Interviewer: A lone tryptophan marks one edge of this site, on a PPM-type phosphatase domain-containing protein from Micrococcaceae.

The target is: MTSLYLDYGYGSHVGLRRELNEDSSVVTDTLFAVADGMGGHEAGEVASSLAVQTLAEGWDAAQGLISRREIQQFIDRADVRIREATDSKAGTTLTGAALIEAENELQWLVFNIGDSRTYMFEDQELVRLTRDHSQVQEMYESGIITAEEIHNHPNRNVITRALGAGEVFDADYFSAPVNAGQRALICSDGLTGELEDGEIAEILGRGESAQETVDILIQQSLRRGGRDNVTVVVVDVKEEQQD

Our starting minibinder, the first baseline, is: MSNLELIKSMEVKLPNSPSIFTLYFYRDLDTNAIYVHPVAKFKGITIYYSEVPEKELEKWLERAKKYLR

How does it sit?

Designer: Its fourth strand pairs with the target's strand at Ser25 and Val27, near that tryptophan, Trp59, while its helix faces the acidic Glu42 and Glu45. Every structure and binding outcome here is computed, not measured.

Interviewer: Do Ile45Leu, Arg63Gln and Tyr67Thr together improve binding, or are they a liability?

Designer: They're a large predicted liability. In the baseline, Ile45 on the fourth strand rests against the target's Thr28, Trp59 and Asp60. On the binder's helix, Arg63 forms a salt bridge with target Glu45, and Tyr67 covers Val46 and Ala85. The candidate has no reliable pose, so I can't apportion blame.

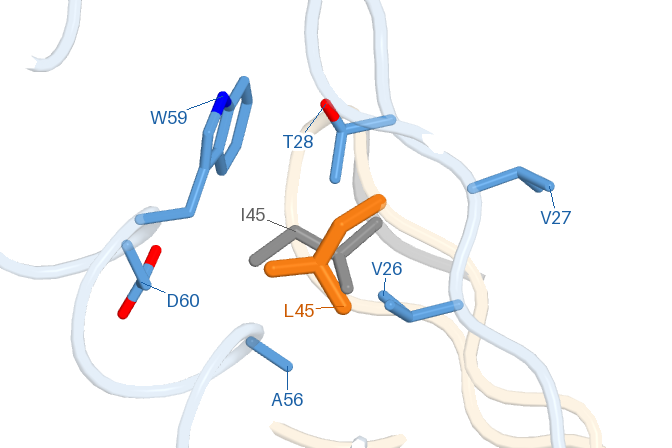
Ile45Leu near target Thr28, Trp59 and Asp60, with the old side chain gray, the new one orange and target residues blue. The close-ups each come from a single predicted structure, whose polar contacts are dashed; the discussion ignores those that don't recur across predictions.

Interviewer: Can I order Tyr35Leu with Glu51Ala and Glu56Leu without worrying about losing binding?

Designer: Yes, predicted binding holds steady. Position 35, on the third strand, only grazes the target either way. In the loop after the pairing strand, Ala51 keeps the backbone hydrogen bond to target Asn21 but loses the packing, while Leu56 replaces a like-charge encounter with target Glu42 by contact. These may offset each other. We keep the baseline.

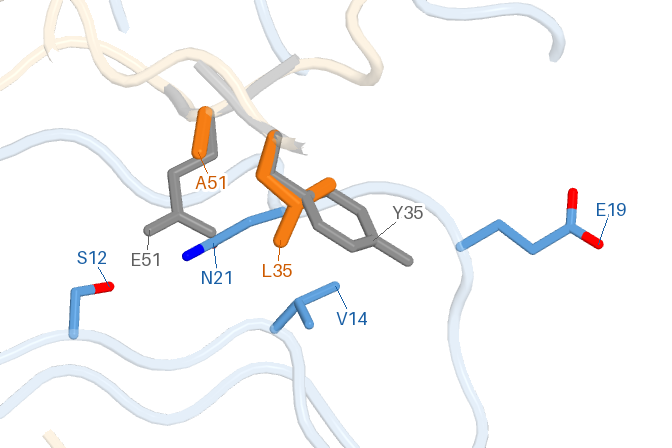
Glu51Ala and Tyr35Leu near target Val14, Glu19 and Asn21.

Interviewer: I claim that Tyr35Phe, Tyr48Asp and Arg63Gly make a better binder than the baseline. Agree or disagree?

Designer: Disagree; it's predicted to bind far worse, with no dependable pose. Tyr48, on the pairing strand, normally hydrogen-bonds to target Tyr8 and lies against Tyr10 and Ser25. Aspartate can't supply that aromatic surface, and glycine gives up the salt bridge and may loosen the helix. Either could be responsible.

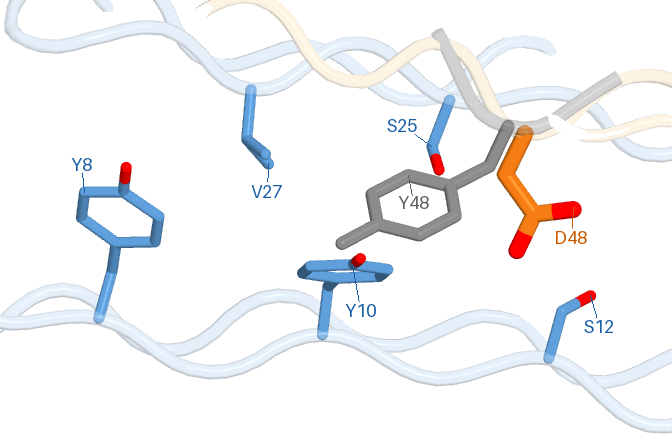
Tyr48Asp near target Tyr8, Tyr10 and Ser25.

Interviewer: Does Ile45Thr alone weaken or strengthen the grip?

Designer: It weakens the predicted grip. Threonine still touches target Thr28 but no longer reaches Trp59 or Asp60. I infer that this spot wants isoleucine's longer, greasier side chain.

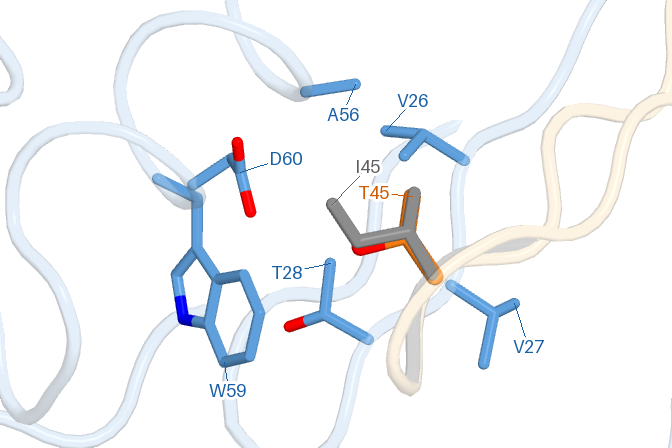
Ile45Thr near target Thr28, Trp59 and Asp60.

Interviewer: Would swapping the baseline for Glu51Met with Arg63Lys improve our hit?

Designer: Yes, a large predicted improvement, and it becomes the baseline. Met51 keeps the backbone bond and packing with target Asn21 while shedding a negative charge near an acidic surface. Lys63 bridges to both Glu42 and Glu45, where arginine paired with Glu45 alone. The binder's Val52 also takes over from Pro53 against target Leu20. Both edits are plausible contributors.

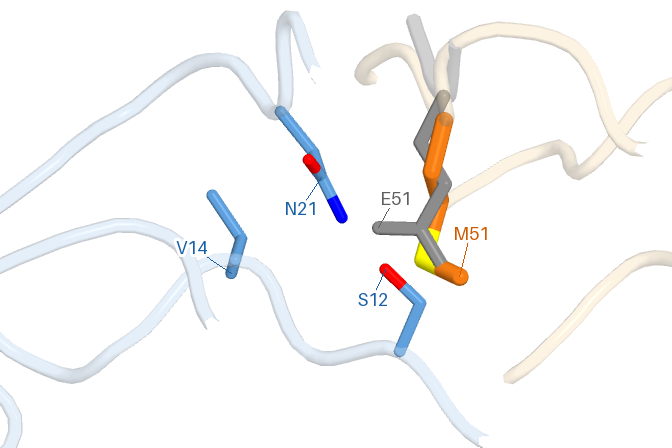
Glu51Met near target Ser12, Val14 and Asn21.

Interviewer: Do Glu56Gln and Tyr67Arg help, or are they a liability?

Designer: A liability, by prediction. Gln56 removes the repulsion with target Glu42, which ought to be welcome. But Arg67 leaves Val46 and Ala85 for Leu50, and the binder's Leu68 loses target Ser49. I suspect that nonpolar patch prefers a ring, though the edits aren't separated.

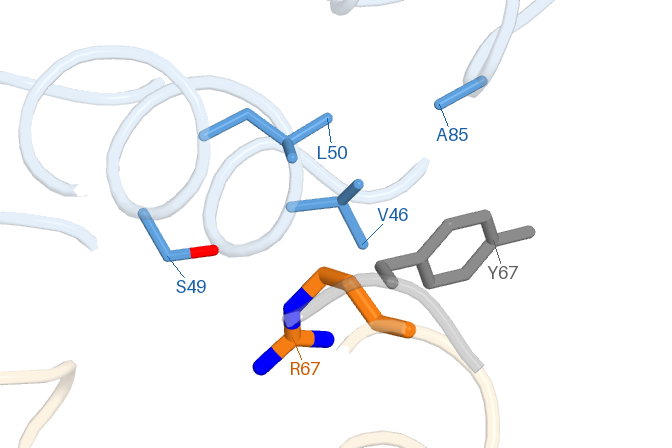
Tyr67Arg near target Val46, Leu50 and Ala85.

Interviewer: Can I order Thr46Trp without risking binding?

Designer: No, predicted binding drops sharply. The backbone bond from this strand position to target Val27 survives, and the binder's Tyr48 even gains contact there, so the contacts don't explain it. Threonine favors strands, and a bulky indole may be harder to accommodate.

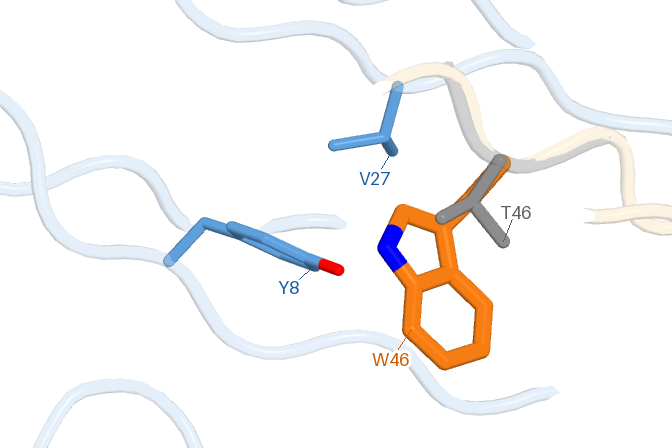
Thr46Trp near target Tyr8 and Val27.

Interviewer: My claim is that Met51Leu, Pro53His and Leu68Ala beat the baseline. Do you agree?

Designer: I disagree; the model has them binding far worse. Leu51 keeps methionine's contacts with target Asn21. His53 gives up proline's light touch on Glu19 and Leu20, and Ala68, near the binder's end, loses Ser49 and Leu50. Lost packing and a floppier loop are possible causes, but no edit is isolated.

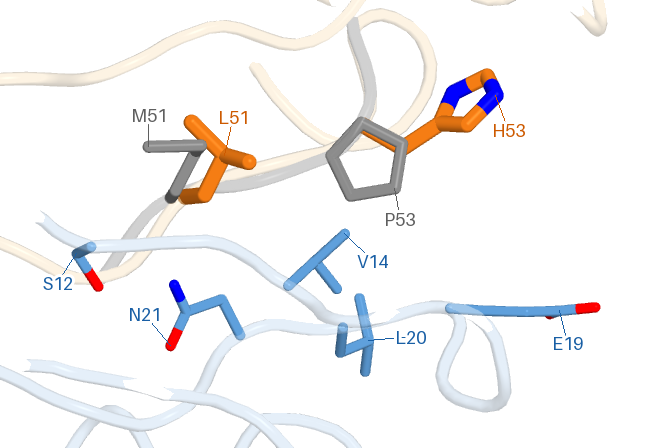
Met51Leu and Pro53His near target Glu19, Leu20 and Asn21.

Interviewer: Does Pro53Asp by itself loosen or tighten the hold?

Designer: It loosens it in the prediction. Aspartate makes no lasting contact where proline brushed target Glu19 and Leu20. As histidine also lost touch, proline may matter mostly by shaping this loop.

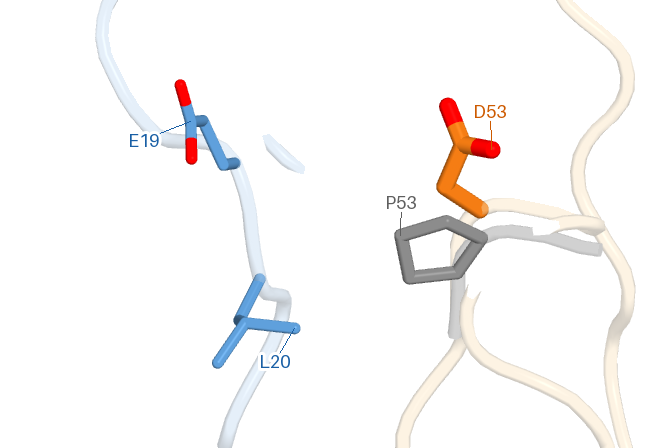
Pro53Asp near target Glu19 and Leu20.

Interviewer: Would moving to Ser2Ala improve our hit?

Designer: Yes, it's a predicted improvement, and we carry it forward. Ser2, at the binder's N-terminus, hydrogen-bonded to target His13. Alanine instead nestles against Asp215 and Ile218 on a target helix. The binder's Met1 gains Tyr10 and Gly11, and its Asn3 gains Leu222. Trading one polar bond seems to let the whole terminus reseat.

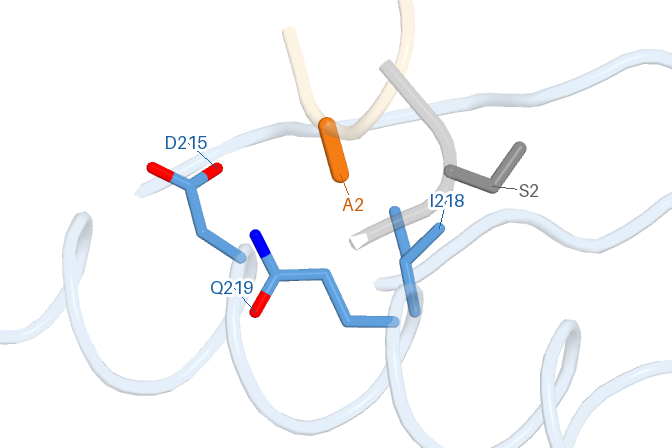
Ser2Ala near target Asp215, Ile218 and Gln219, with the old binder laid onto the new pose.

Interviewer: Is Tyr48Glu with Lys63Ala a gain or a liability?

Designer: A severe predicted liability, leaving no trustworthy pose. It removes the ring that meets target Tyr8, Tyr10, Ser25 and Val27, along with the charge that pairs with Glu45. As with the earlier aspartate, both positions change together, so I can't rank them.

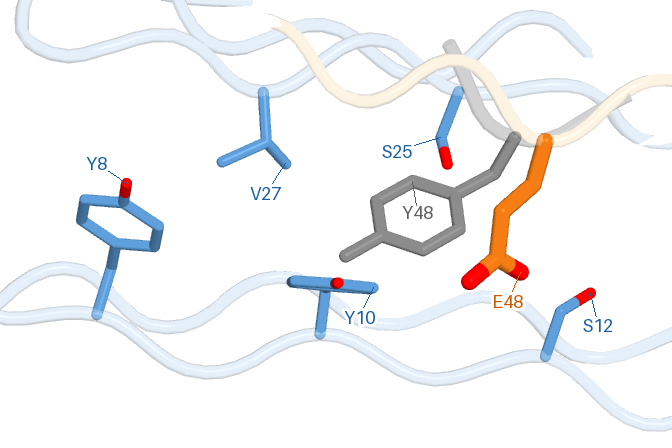
Tyr48Glu near target Tyr8, Tyr10, Ser25 and Val27.

Interviewer: Can I order Ala2His and expect to keep binding?

Designer: No, binding is expected to drop. Histidine stays on target Asp215 but exchanges Ile218 for Gln219, and the binder's Met1 comes off Tyr10. With alanine ahead of both serine and histidine, small and nonpolar looks like the fit.

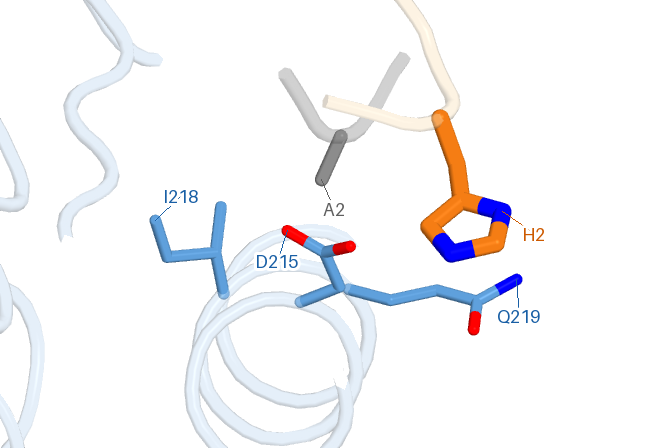
Ala2His near target Asp215, Ile218 and Gln219.

Interviewer: Suppose I say Ile47Thr with Val52Thr binds better than the baseline. Agree or disagree?

Designer: Disagree; it's predicted to be about equal, so the baseline stays. On the pairing strand, Thr47 touches the target's Val52 instead of Gln53 and Ala56. The binder's Thr52 only skims Leu20. Its Tyr49 loses a hydrogen bond to target Gln53, but its Tyr67 and Arg69 gain bonds to Ala85 and Gln53, perhaps compensating.

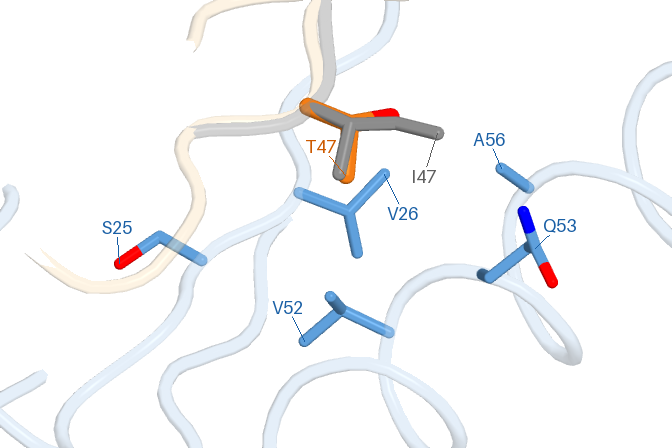
Ile47Thr near target Val52, Gln53 and Ala56.

Interviewer: Do Leu4Tyr, Ser50Glu and Met51Tyr weaken or strengthen the grip?

Designer: They greatly weaken the modelled grip. Tyr4, on the first strand, keeps target His13 and adds a bond to Val14's backbone. In the loop, however, Glu50 gives up serine's bond to Asn21 and, despite a new one to Ser49, puts its charge beside Glu45. Tyr51 keeps Ser12 but loses Asn21. Repulsion is a plausible culprit, though unproven.

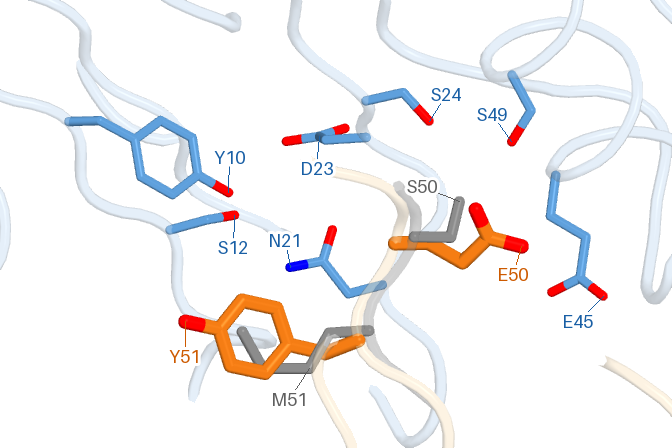
Ser50Glu and Met51Tyr near target Ser12, Asn21, Glu45 and Ser49.

Interviewer: Would swapping in Gly44Ile improve our hit?

Designer: No, it's predicted to be a lateral change, and we keep glycine. Just before the pairing strand, isoleucine turns a glancing contact into packing on target Asp29 and Trp59. But the binder's His37 and Tyr48 lose their hydrogen bonds to Tyr10 and Tyr8, and Ile45 loses Ala56, which may cancel the gain.

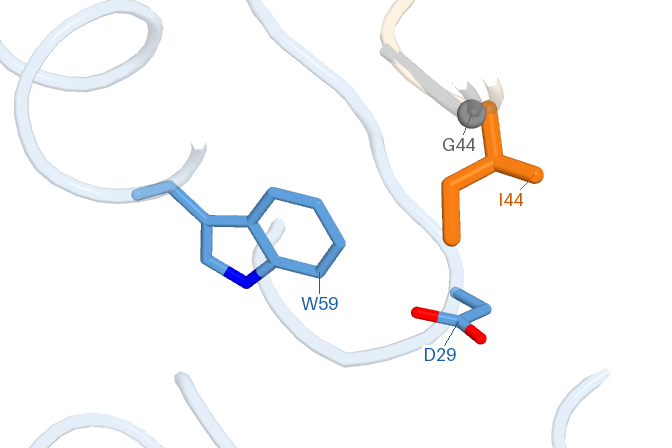
Gly44Ile near target Asp29 and Trp59.

Interviewer: Do Met1Ser and Tyr48His improve binding, or hurt it?

Designer: They hurt predicted binding badly. Ser1 lets go of target Tyr10 and Gly11, and the neighboring binder residues lose Ile218 and Leu222. His48 keeps the strand pairing and touches Tyr10, but loses the bond to Tyr8 and the packing on Ser25 and Val27. Both edits uncover the same target sheet, so either could matter.

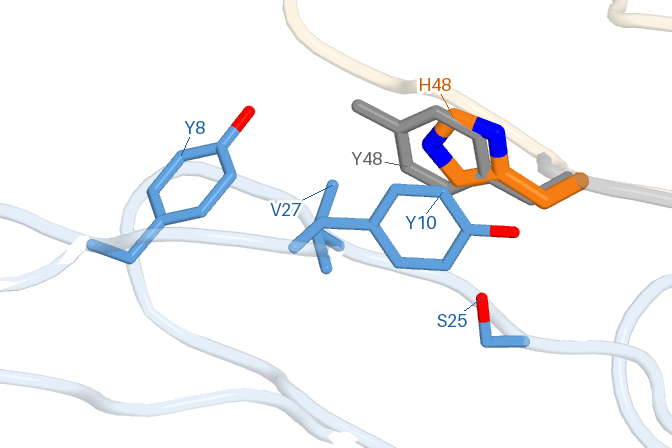
Tyr48His near target Tyr8, Tyr10, Ser25 and Val27.

Interviewer: Can I order Met51His without worrying?

Designer: No, computed binding falls steeply. Histidine still contacts target Ser12 and Asn21, but a different hydrogen bond replaces the backbone pairing with Asn21. The binder's N-terminus also loses Tyr10, Gly11 and Ile218. A rigid polar ring may fit here less well than a flexible nonpolar chain.

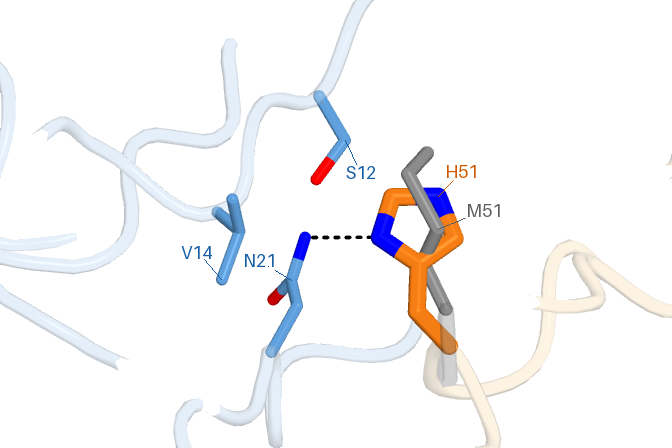
Met51His near target Ser12, Val14 and Asn21.

Interviewer: I claim that Tyr35Arg, Ser50Pro and Met51Leu give a better binder than the baseline. Agree or disagree?

Designer: Agree, it's predicted to bind better, and all three edits are kept. Pro50 trades serine's hydrogen bond for packing against target Asn21, Glu22, Asp23 and Glu45, and may stiffen the loop. Leu51 keeps Ser12 but loses Asn21, so that backbone bond is dispensable here. Arg35 merely grazes Val14, where tyrosine packed, and Glu19. Proline is the tempting explanation, but it isn't isolated, and Leu51 also appeared in a poor candidate.

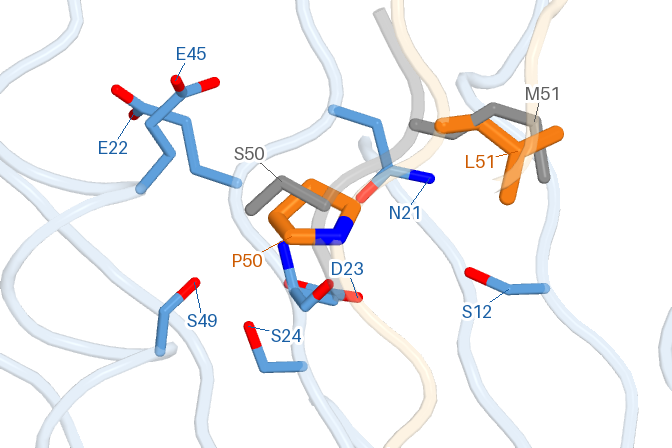
Ser50Pro and Met51Leu near target Ser12, Asn21, Glu22, Asp23 and Glu45.

Interviewer: Which design is best overall?

Designer: That last candidate, with a confidently modelled interface and far better predicted binding than the start. It carries Ser2Ala, Tyr35Arg, Ser50Pro, Glu51Leu and Arg63Lys.

Its sequence is: MANLELIKSMEVKLPNSPSIFTLYFYRDLDTNAIRVHPVAKFKGITIYYPLVPEKELEKWLEKAKKYLR

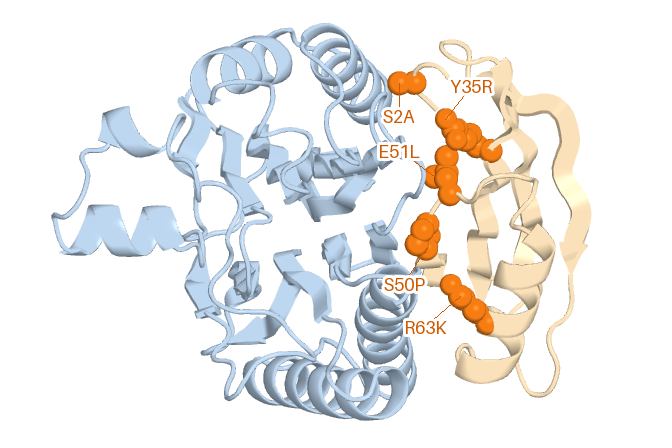
The whole final complex, with the target pale blue, the binder pale orange and side chains that differ from the start as orange spheres.

Interviewer: So what does this target want from a binder?

Designer: The predictions favor a strand paired with the target's Ser25 and Val27. It carries isoleucine at binder position 45 against Trp59, threonine at 46, and tyrosine at 48 against Tyr8 and Tyr10. At the N-terminus, they favor a small alanine at 2 against Ile218, which lets Met1 lie on the target's sheet. The loop does best with prolines at 50 and 53 and a nonpolar chain at 51, leucine or methionine depending on its neighbors. The helix does best with lysine at 63 facing target Glu42 and Glu45, and tyrosine at 67 over Val46 and Ala85. Support for binder positions 1, 48, 50, 63 and 67 comes only from combined edits.

Single edits predict losses from threonine at 45, tryptophan at 46, histidine at 2 or 51, and aspartate at 53. More tentatively, avoid acids at 48 and 50, and don't give up the positive charge at 63.